Sequence changes in a nanobody against a Gleimia hominis YbjN domain-containing protein

The target is a YbjN domain-containing protein from Gleimia hominis.

Target sequence: MSDLTVTFDRVKAAAQRLKWDFDVAEGEETLIAGFEDAFVTVPFQPEVLTCVTFDPNTAVPMDQFDAVAAWANQWNTTCLYGNAYAKVNEHAGNVALVTSAGVPIHEGATDAQLDSWLLTIVGACVHACAEFRAHRQAE

Starting nanobody, numbered sequentially rather than by an antibody scheme: QVQLQESGGGLVQPGGSLRLSCAASGSIRNAPEVGWYRQAPGKQREPVAISLSESVINYAEPVKGRFTISRDNAQNKVYLQMNSLKPEDTAVYYCWLGNFLIKKESWGQGTQVTVSS

All structures are computed, and the effect of each change is inferred from the predicted interface rather than measured.

The first trial puts arginine in place of Ser55 and aspartate in place of Lys103, which would seem to leave predicted affinity higher than at the start. In CDR3, Lys103 has no steady partner, whereas Asp103 forms a salt bridge with target Lys87. In CDR2, Arg55 rests against target Asn57, to which serine hydrogen-bonded. The new charge pair is the likelier benefit. Both changes enter the template, the best design so far, on which each next trial is built.

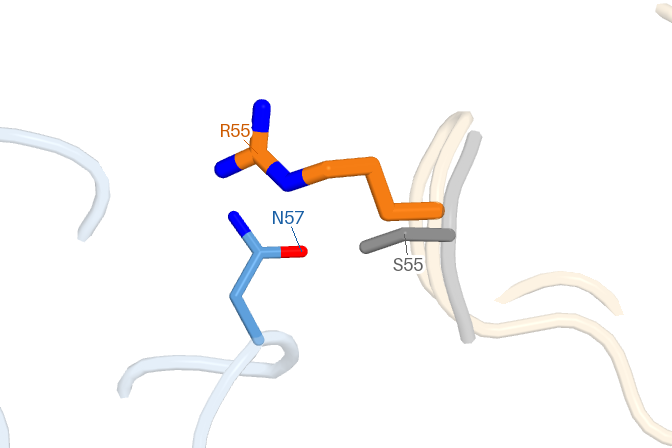
Arginine in place of Ser55 beside target Asn57, with the old side chain gray, the new one orange and target residues blue. Throughout, dashed lines are the polar contacts of just the one model drawn; some don't hold up in repeat predictions, and the text doesn't count them.

With methionine in place of Ala31 and tyrosine in place of Pro32, both in CDR1, the binder is predicted to associate less readily than the template. Met31 gains packing around target Phe22 and Ile32, but Tyr32 gives up proline's contact with target Phe39 and Phe54 for Asp23 and Ile32. Binder Arg29 and Asn30 lose polar bonds, suggesting that the added bulk displaces the loop.

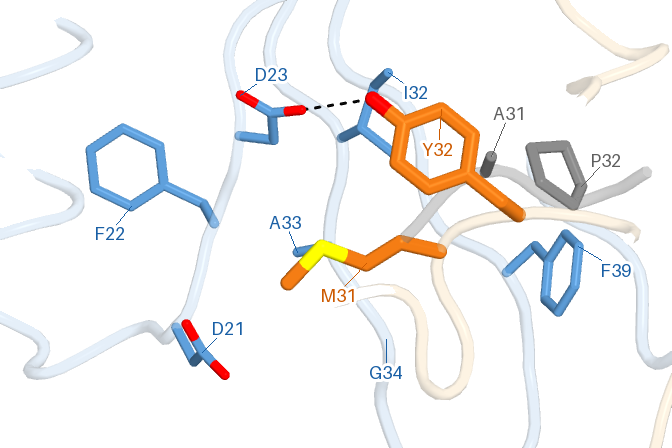
Methionine in place of Ala31 and tyrosine in place of Pro32, near target Phe22, Asp23, Ile32 and Phe39.

The variant with phenylalanine in place of Asn30 and glycine in place of Arg55 is a stronger predicted binder than the template. Asn30 hydrogen-bonds to target Asp23 and the Ile32 backbone; Phe30 instead lies across target Asp21 to Asp23 and Ile32 to Gly34. This broad CDR1 packing probably outweighs the lost bonds. Gly55 lets go of target Asn57, so arginine's contact there appears dispensable. Both changes are kept.

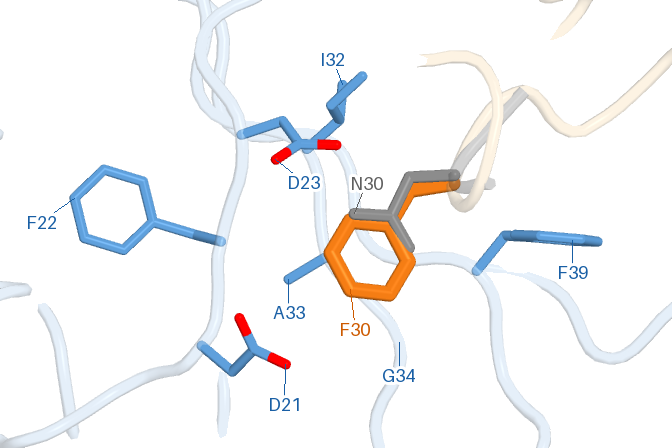
Phenylalanine in place of Asn30, with target Asp21 to Asp23 and Ile32 to Gly34.

Introducing tyrosine in place of Phe100 and proline in place of Asp103 sharply lowers modelled affinity. Tyr100 retains the packing around target Phe54 and Val98 and adds a hydrogen bond to the Lys87 backbone. Pro103 loses the salt bridge to that lysine and may constrain CDR3, making it the more evident suspect.

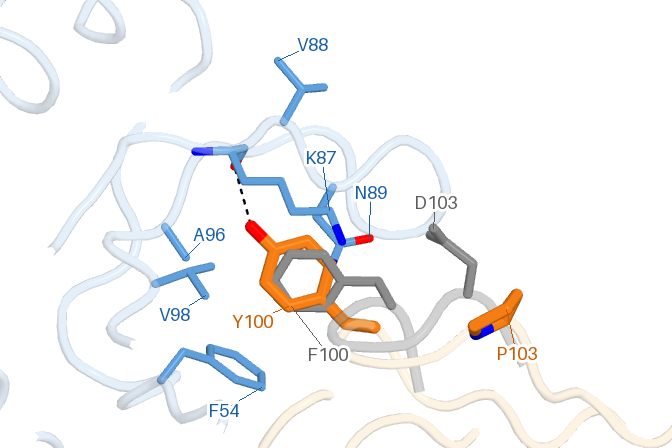
Tyrosine in place of Phe100 and proline in place of Asp103, near target Phe54, Lys87, Asn89 and Val98.

It would seem that phenylalanine in place of Ala31 and glutamine in place of Asp103 leave predicted affinity lower. Ala31 grazes target Phe39, and the larger ring finds no lasting contact. Neutral Gln103 only brushes target Lys87, again suggesting that the charge matters. Hydrogen bonds to target Asp23 and Glu26 also disappear.

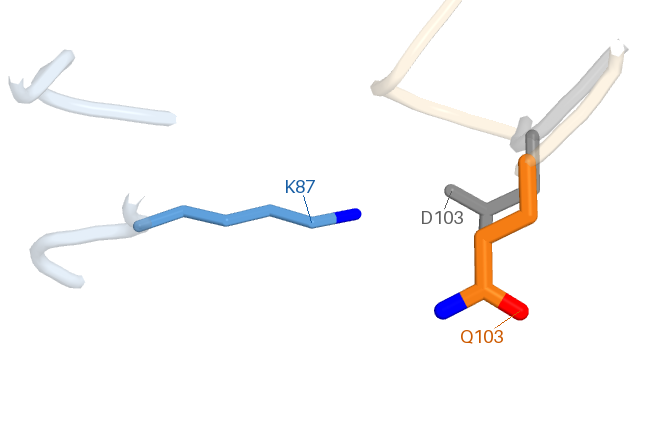
Glutamine in place of Asp103, beside target Lys87.

A binder carrying tyrosine in place of both Phe30 and Leu101 is expected to associate far less readily than the template. Tyr30 preserves most of the packing and hydrogen-bonds to target Asp21. In CDR3, Tyr101 stays on target Val52, Phe54 and Val98 but leaves Thr53. Binder Pro32 comes off target Phe39, and binder Leu52 off Phe54, so the larger residue at 101 may disturb this hydrophobic patch.

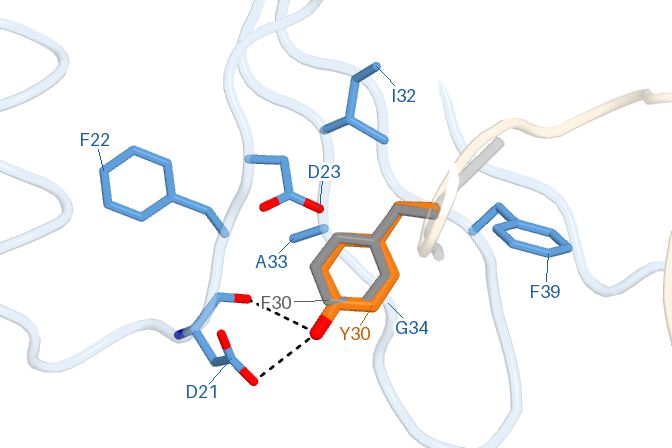
Tyrosine in place of Phe30, near target Asp21, Phe22, Asp23 and Ile32.

The variant with tryptophan in place of Asn58 and tyrosine in place of Trp96 is modelled as a weaker binder than the template. Asn58, in CDR2, packs against target Ala92 and hydrogen-bonds to its backbone, while Trp58 hardly reaches it. Tyr96, in CDR3, stays against target His91 and adds a hydrogen bond. A small polar residue at 58 may fit this target loop better.

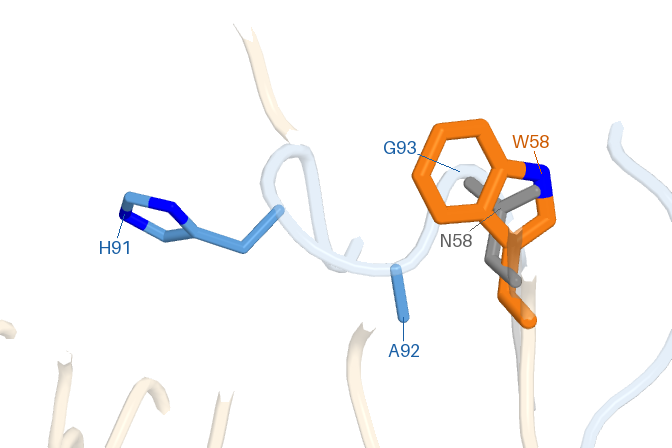
Tryptophan in place of Asn58, by target His91, Ala92 and Gly93.

Introducing glutamine in place of both Pro32 and Asn99 raises predicted affinity. Gln32 keeps proline's packing against target Phe39 and Phe54 and hydrogen-bonds to target Thr41. That threonine was the partner of Asn99, whose replacement only skims target Ile32. A slender side chain with a polar tip can plausibly do both jobs from position 32, although the two changes cannot be separated. Both join the template.

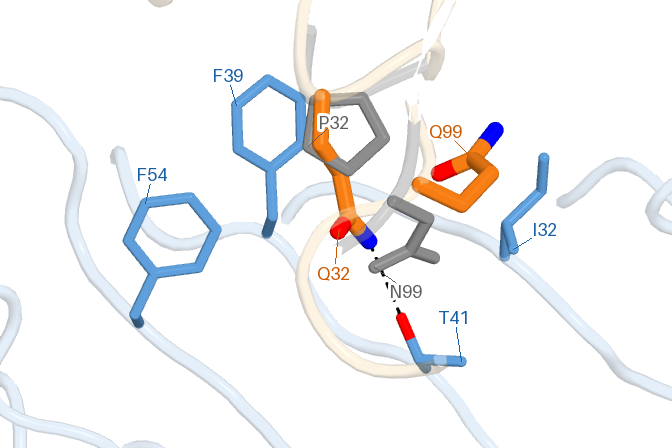
Glutamine in place of Pro32 and Asn99, with target Ile32, Phe39, Thr41 and Phe54.

Tyrosine in place of Phe30 and serine in place of Ile50 appear to leave computed affinity lower. Tyr30 again keeps most of the ring's contacts, exchanging packing on target Asp21 for a bond to its backbone. In CDR2, Ile50 covers target His91 and Ala92, which the shorter serine scarcely meets. That lost cover is the clearer cost.

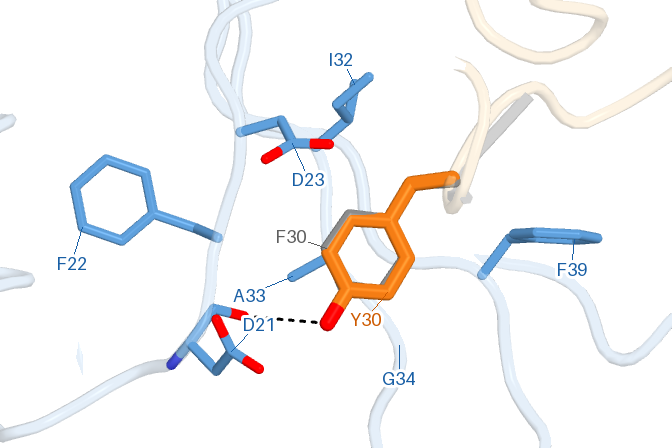
Tyrosine in place of Phe30, alongside target Asp21 to Asp23 and Ile32 to Gly34.

With asparagine in place of Phe30 and tryptophan in place of Gln32, the binder is predicted to associate much less readily than the template. Asn30 recovers its hydrogen bond to target Asp23 but covers less surface. Trp32 lies on target Ile32, abandoning Phe39, Phe54 and Thr41. Like tyrosine earlier, it seems too bulky for the space glutamine occupies.

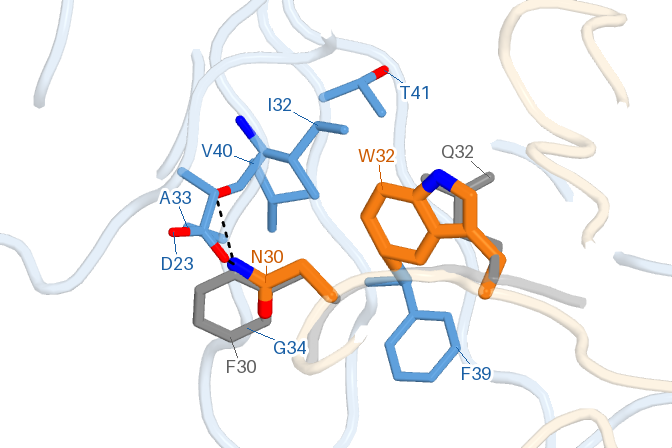
Asparagine in place of Phe30 and tryptophan in place of Gln32, near target Asp23, Ile32, Phe39 and Thr41.

The CDR1 variant with tyrosine in place of Arg29 and isoleucine in place of Glu33 is a far weaker predicted binder than the template. Arg29 forms salt bridges with target Asp21 and Asp23 and hydrogen-bonds to the Phe22 backbone; tyrosine merely grazes Asp23. Ile33 cannot supply glutamate's hydrogen bond to target Asn89. Each change removes a well-matched polar contact, and either could drive the loss.

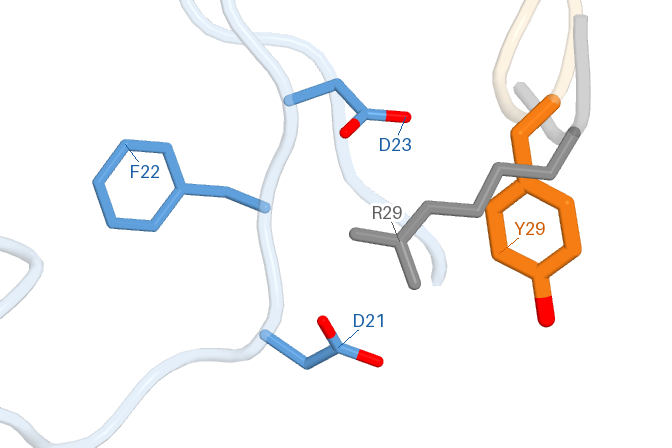
Tyrosine in place of Arg29, beside target Asp21, Phe22 and Asp23.

Introducing arginine in place of Phe30 and leucine in place of Phe100 greatly lowers expected affinity. Arg30 pairs with target Asp21 and Asp23 but leaves Phe22 and Gly34, and binder Arg29 loses part of its hold on that loop. Leu100 no longer reaches target Val88, Ala96 or Val98, and the backbone bond to Lys87 goes. New salt bridges apparently cannot compensate for losing both rings.

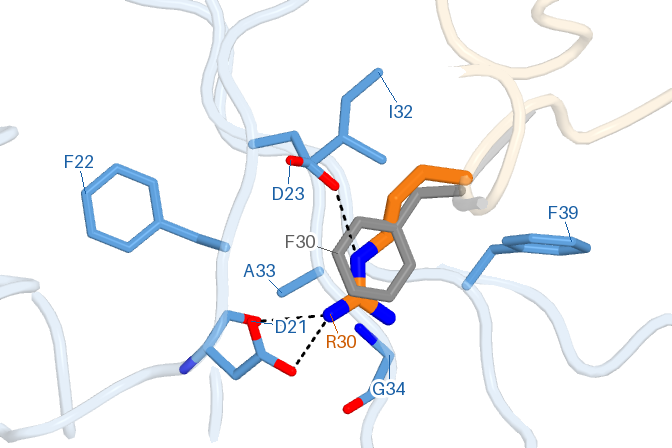
Arginine in place of Phe30, near target Asp21, Phe22, Asp23 and Ile32.

It would seem that aspartate in place of Phe30 and glutamate in place of Asp103 leave predicted affinity far lower. Glu103 preserves the salt bridge with target Lys87, which points to position 30. There, aspartate sheds most of the ring's packing and brings a negative charge close to target Asp23, while binder Ser27 and Arg29 lose contacts with the same loop.

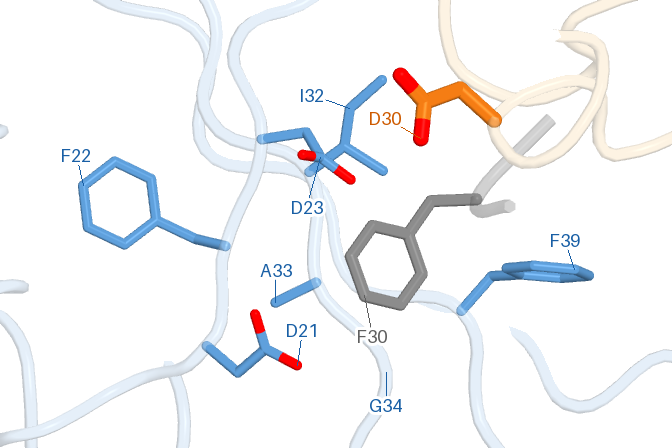
Aspartate in place of Phe30, with target Asp21, Asp23 and Ile32.

Given proline in place of Gln32 and lysine in place of Asp103, the binder is modelled as associating far less readily than the template. Both changes restore starting residues. Pro32 still sits against target Phe39 and Phe54 but cannot bond to Thr41. Lys103 turns the attraction to target Lys87 into a close approach of positive charges, and probable repulsion accompanies the loss of binder Phe100's backbone bond to that lysine.

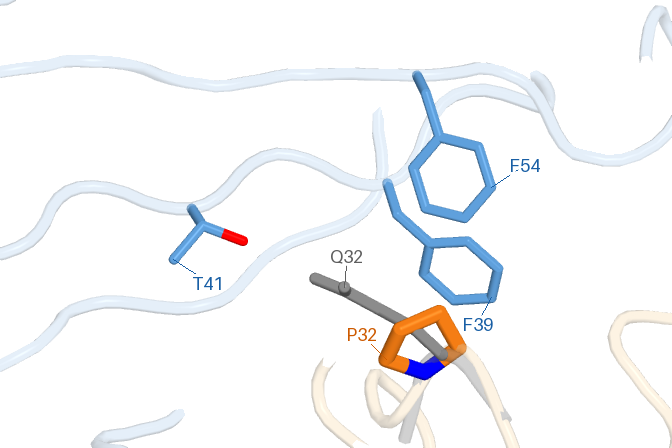
Proline in place of Gln32, by target Phe39, Thr41 and Phe54.

The variant with phenylalanine in place of Gln99 and tyrosine in place of Leu101 is computed to be a much weaker binder than the template. Position 99 remains in marginal contact with target Ile32. Tyr101 keeps leucine's partners and hydrogen-bonds to target Thr41, while binder Gln32 loses its own bond there and Arg29 and Phe30 each loosen. Crowding is possible, but the contacts do not fully explain so large a drop.

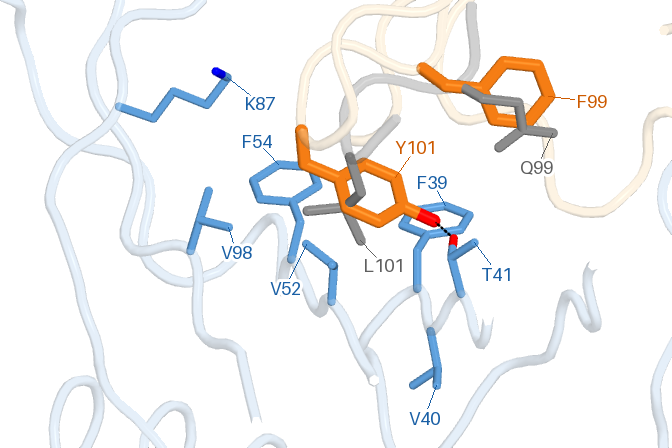
Phenylalanine in place of Gln99 and tyrosine in place of Leu101, near target Phe39, Thr41, Val52 and Phe54.

Introducing threonine in place of Ser27 and histidine in place of Arg29 steeply lowers predicted affinity. Thr27 loses serine's hydrogen bond to target Asp23. His29 bonds to that aspartate but, being shorter and mostly neutral, lacks arginine's salt bridges. Binder Phe30 leaves target Asp21 to Asp23 and meets Phe39, suggesting that its original neighbours help position CDR1.

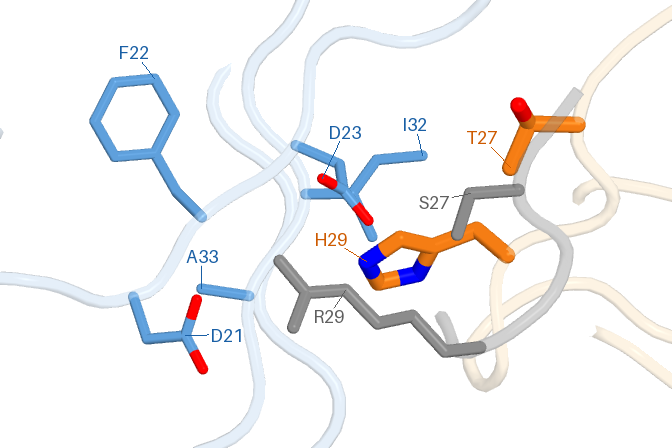
Threonine in place of Ser27 and histidine in place of Arg29, with target Asp21 to Asp23 and Ile32.

Phenylalanine in place of Leu52 and tyrosine in place of Ile102 would seem to leave modelled affinity lower. In CDR2, Phe52 retains target Phe54 and Pro56 and trades Ala92 for Ala59, Asn89 and Asn94. In CDR3, position 102 moves from target Pro43 to Thr41. Binder Arg29 and Lys104 lose some packing, but the contacts offer no clear cause.

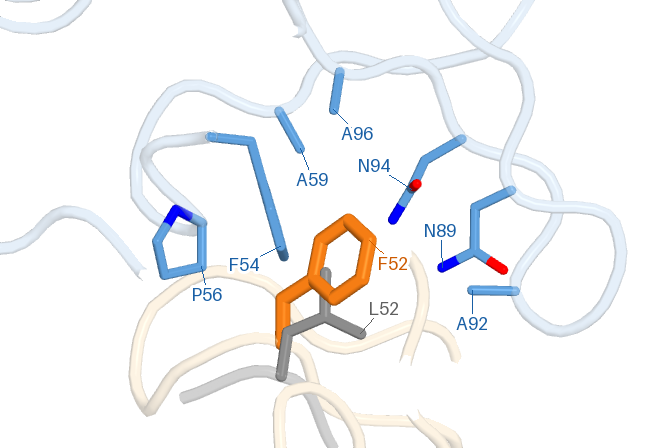
Phenylalanine in place of Leu52, among target Phe54, Pro56, Ala59, Asn89, Ala92 and Asn94.

With tryptophan in place of both Phe100 and Leu101, the binder is predicted to associate far less readily than the template. The larger rings touch the same target residues, but position 100 loses its backbone bond to target Lys87. Binder Gln32 and Arg29 also lose their hydrogen bonds to target Thr41 and Phe22, respectively. The extra volume probably unsettles the surrounding fit.

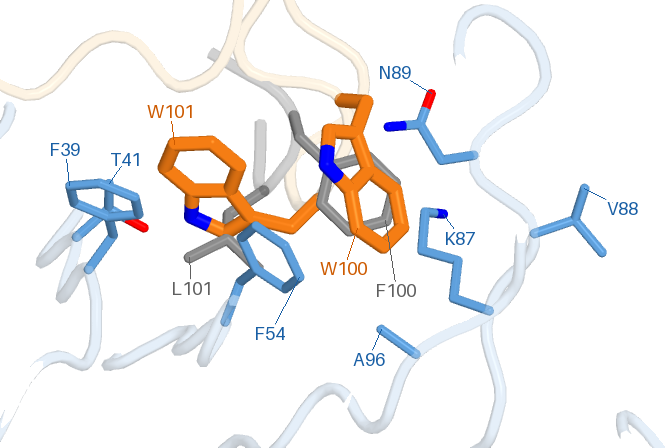
Tryptophan in place of Phe100 and Leu101, near target Phe39, Thr41, Phe54 and Lys87.

The best design overall is the template from the eighth trial, with far stronger predicted binding than the start and a confidently modelled interface. It differs from the start in carrying Phe30, Gln32, Gly55, Gln99 and Asp103.

Final sequence: QVQLQESGGGLVQPGGSLRLSCAASGSIRFAQEVGWYRQAPGKQREPVAISLSEGVINYAEPVKGRFTISRDNAQNKVYLQMNSLKPEDTAVYYCWLGQFLIDKESWGQGTQVTVSS

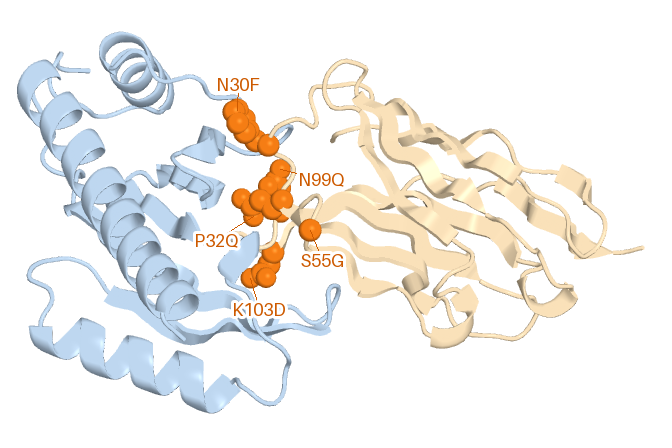
The whole final complex, with the target pale blue, the binder pale orange and the side chains that differ from the start as orange spheres.

Because every trial pairs two changes, preferences at single positions remain inferences. On the target's strands around Phe54 and Val98, the predictions favor hydrophobic side chains of the right size: phenylalanine at binder position 100 and leucine at 101. Beside them, they favor glutamine at 32 to combine packing with a bond to target Thr41, and a negative charge at 103 facing target Lys87. At the target's acidic Asp21 to Asp23 loop, they favor serine at 27, arginine at 29 and phenylalanine at 30. The best model also retains binder Glu33 against target Asn89, and binder Ile50, Leu52, Asn58 and Trp96 around target His91 and Ala92, while positions 55 and 99 need little direct contact.

The predictions argue against aromatic residues at binder positions 32 and 101, bulk at 31, a negative charge at 30 and a neutral or positive residue at 103. An added hydrogen bond or salt bridge often accompanies weaker predicted binding when neighbouring contacts give way, so the favored side chains are those that fit while leaving the main CDR1 and CDR3 contacts in place.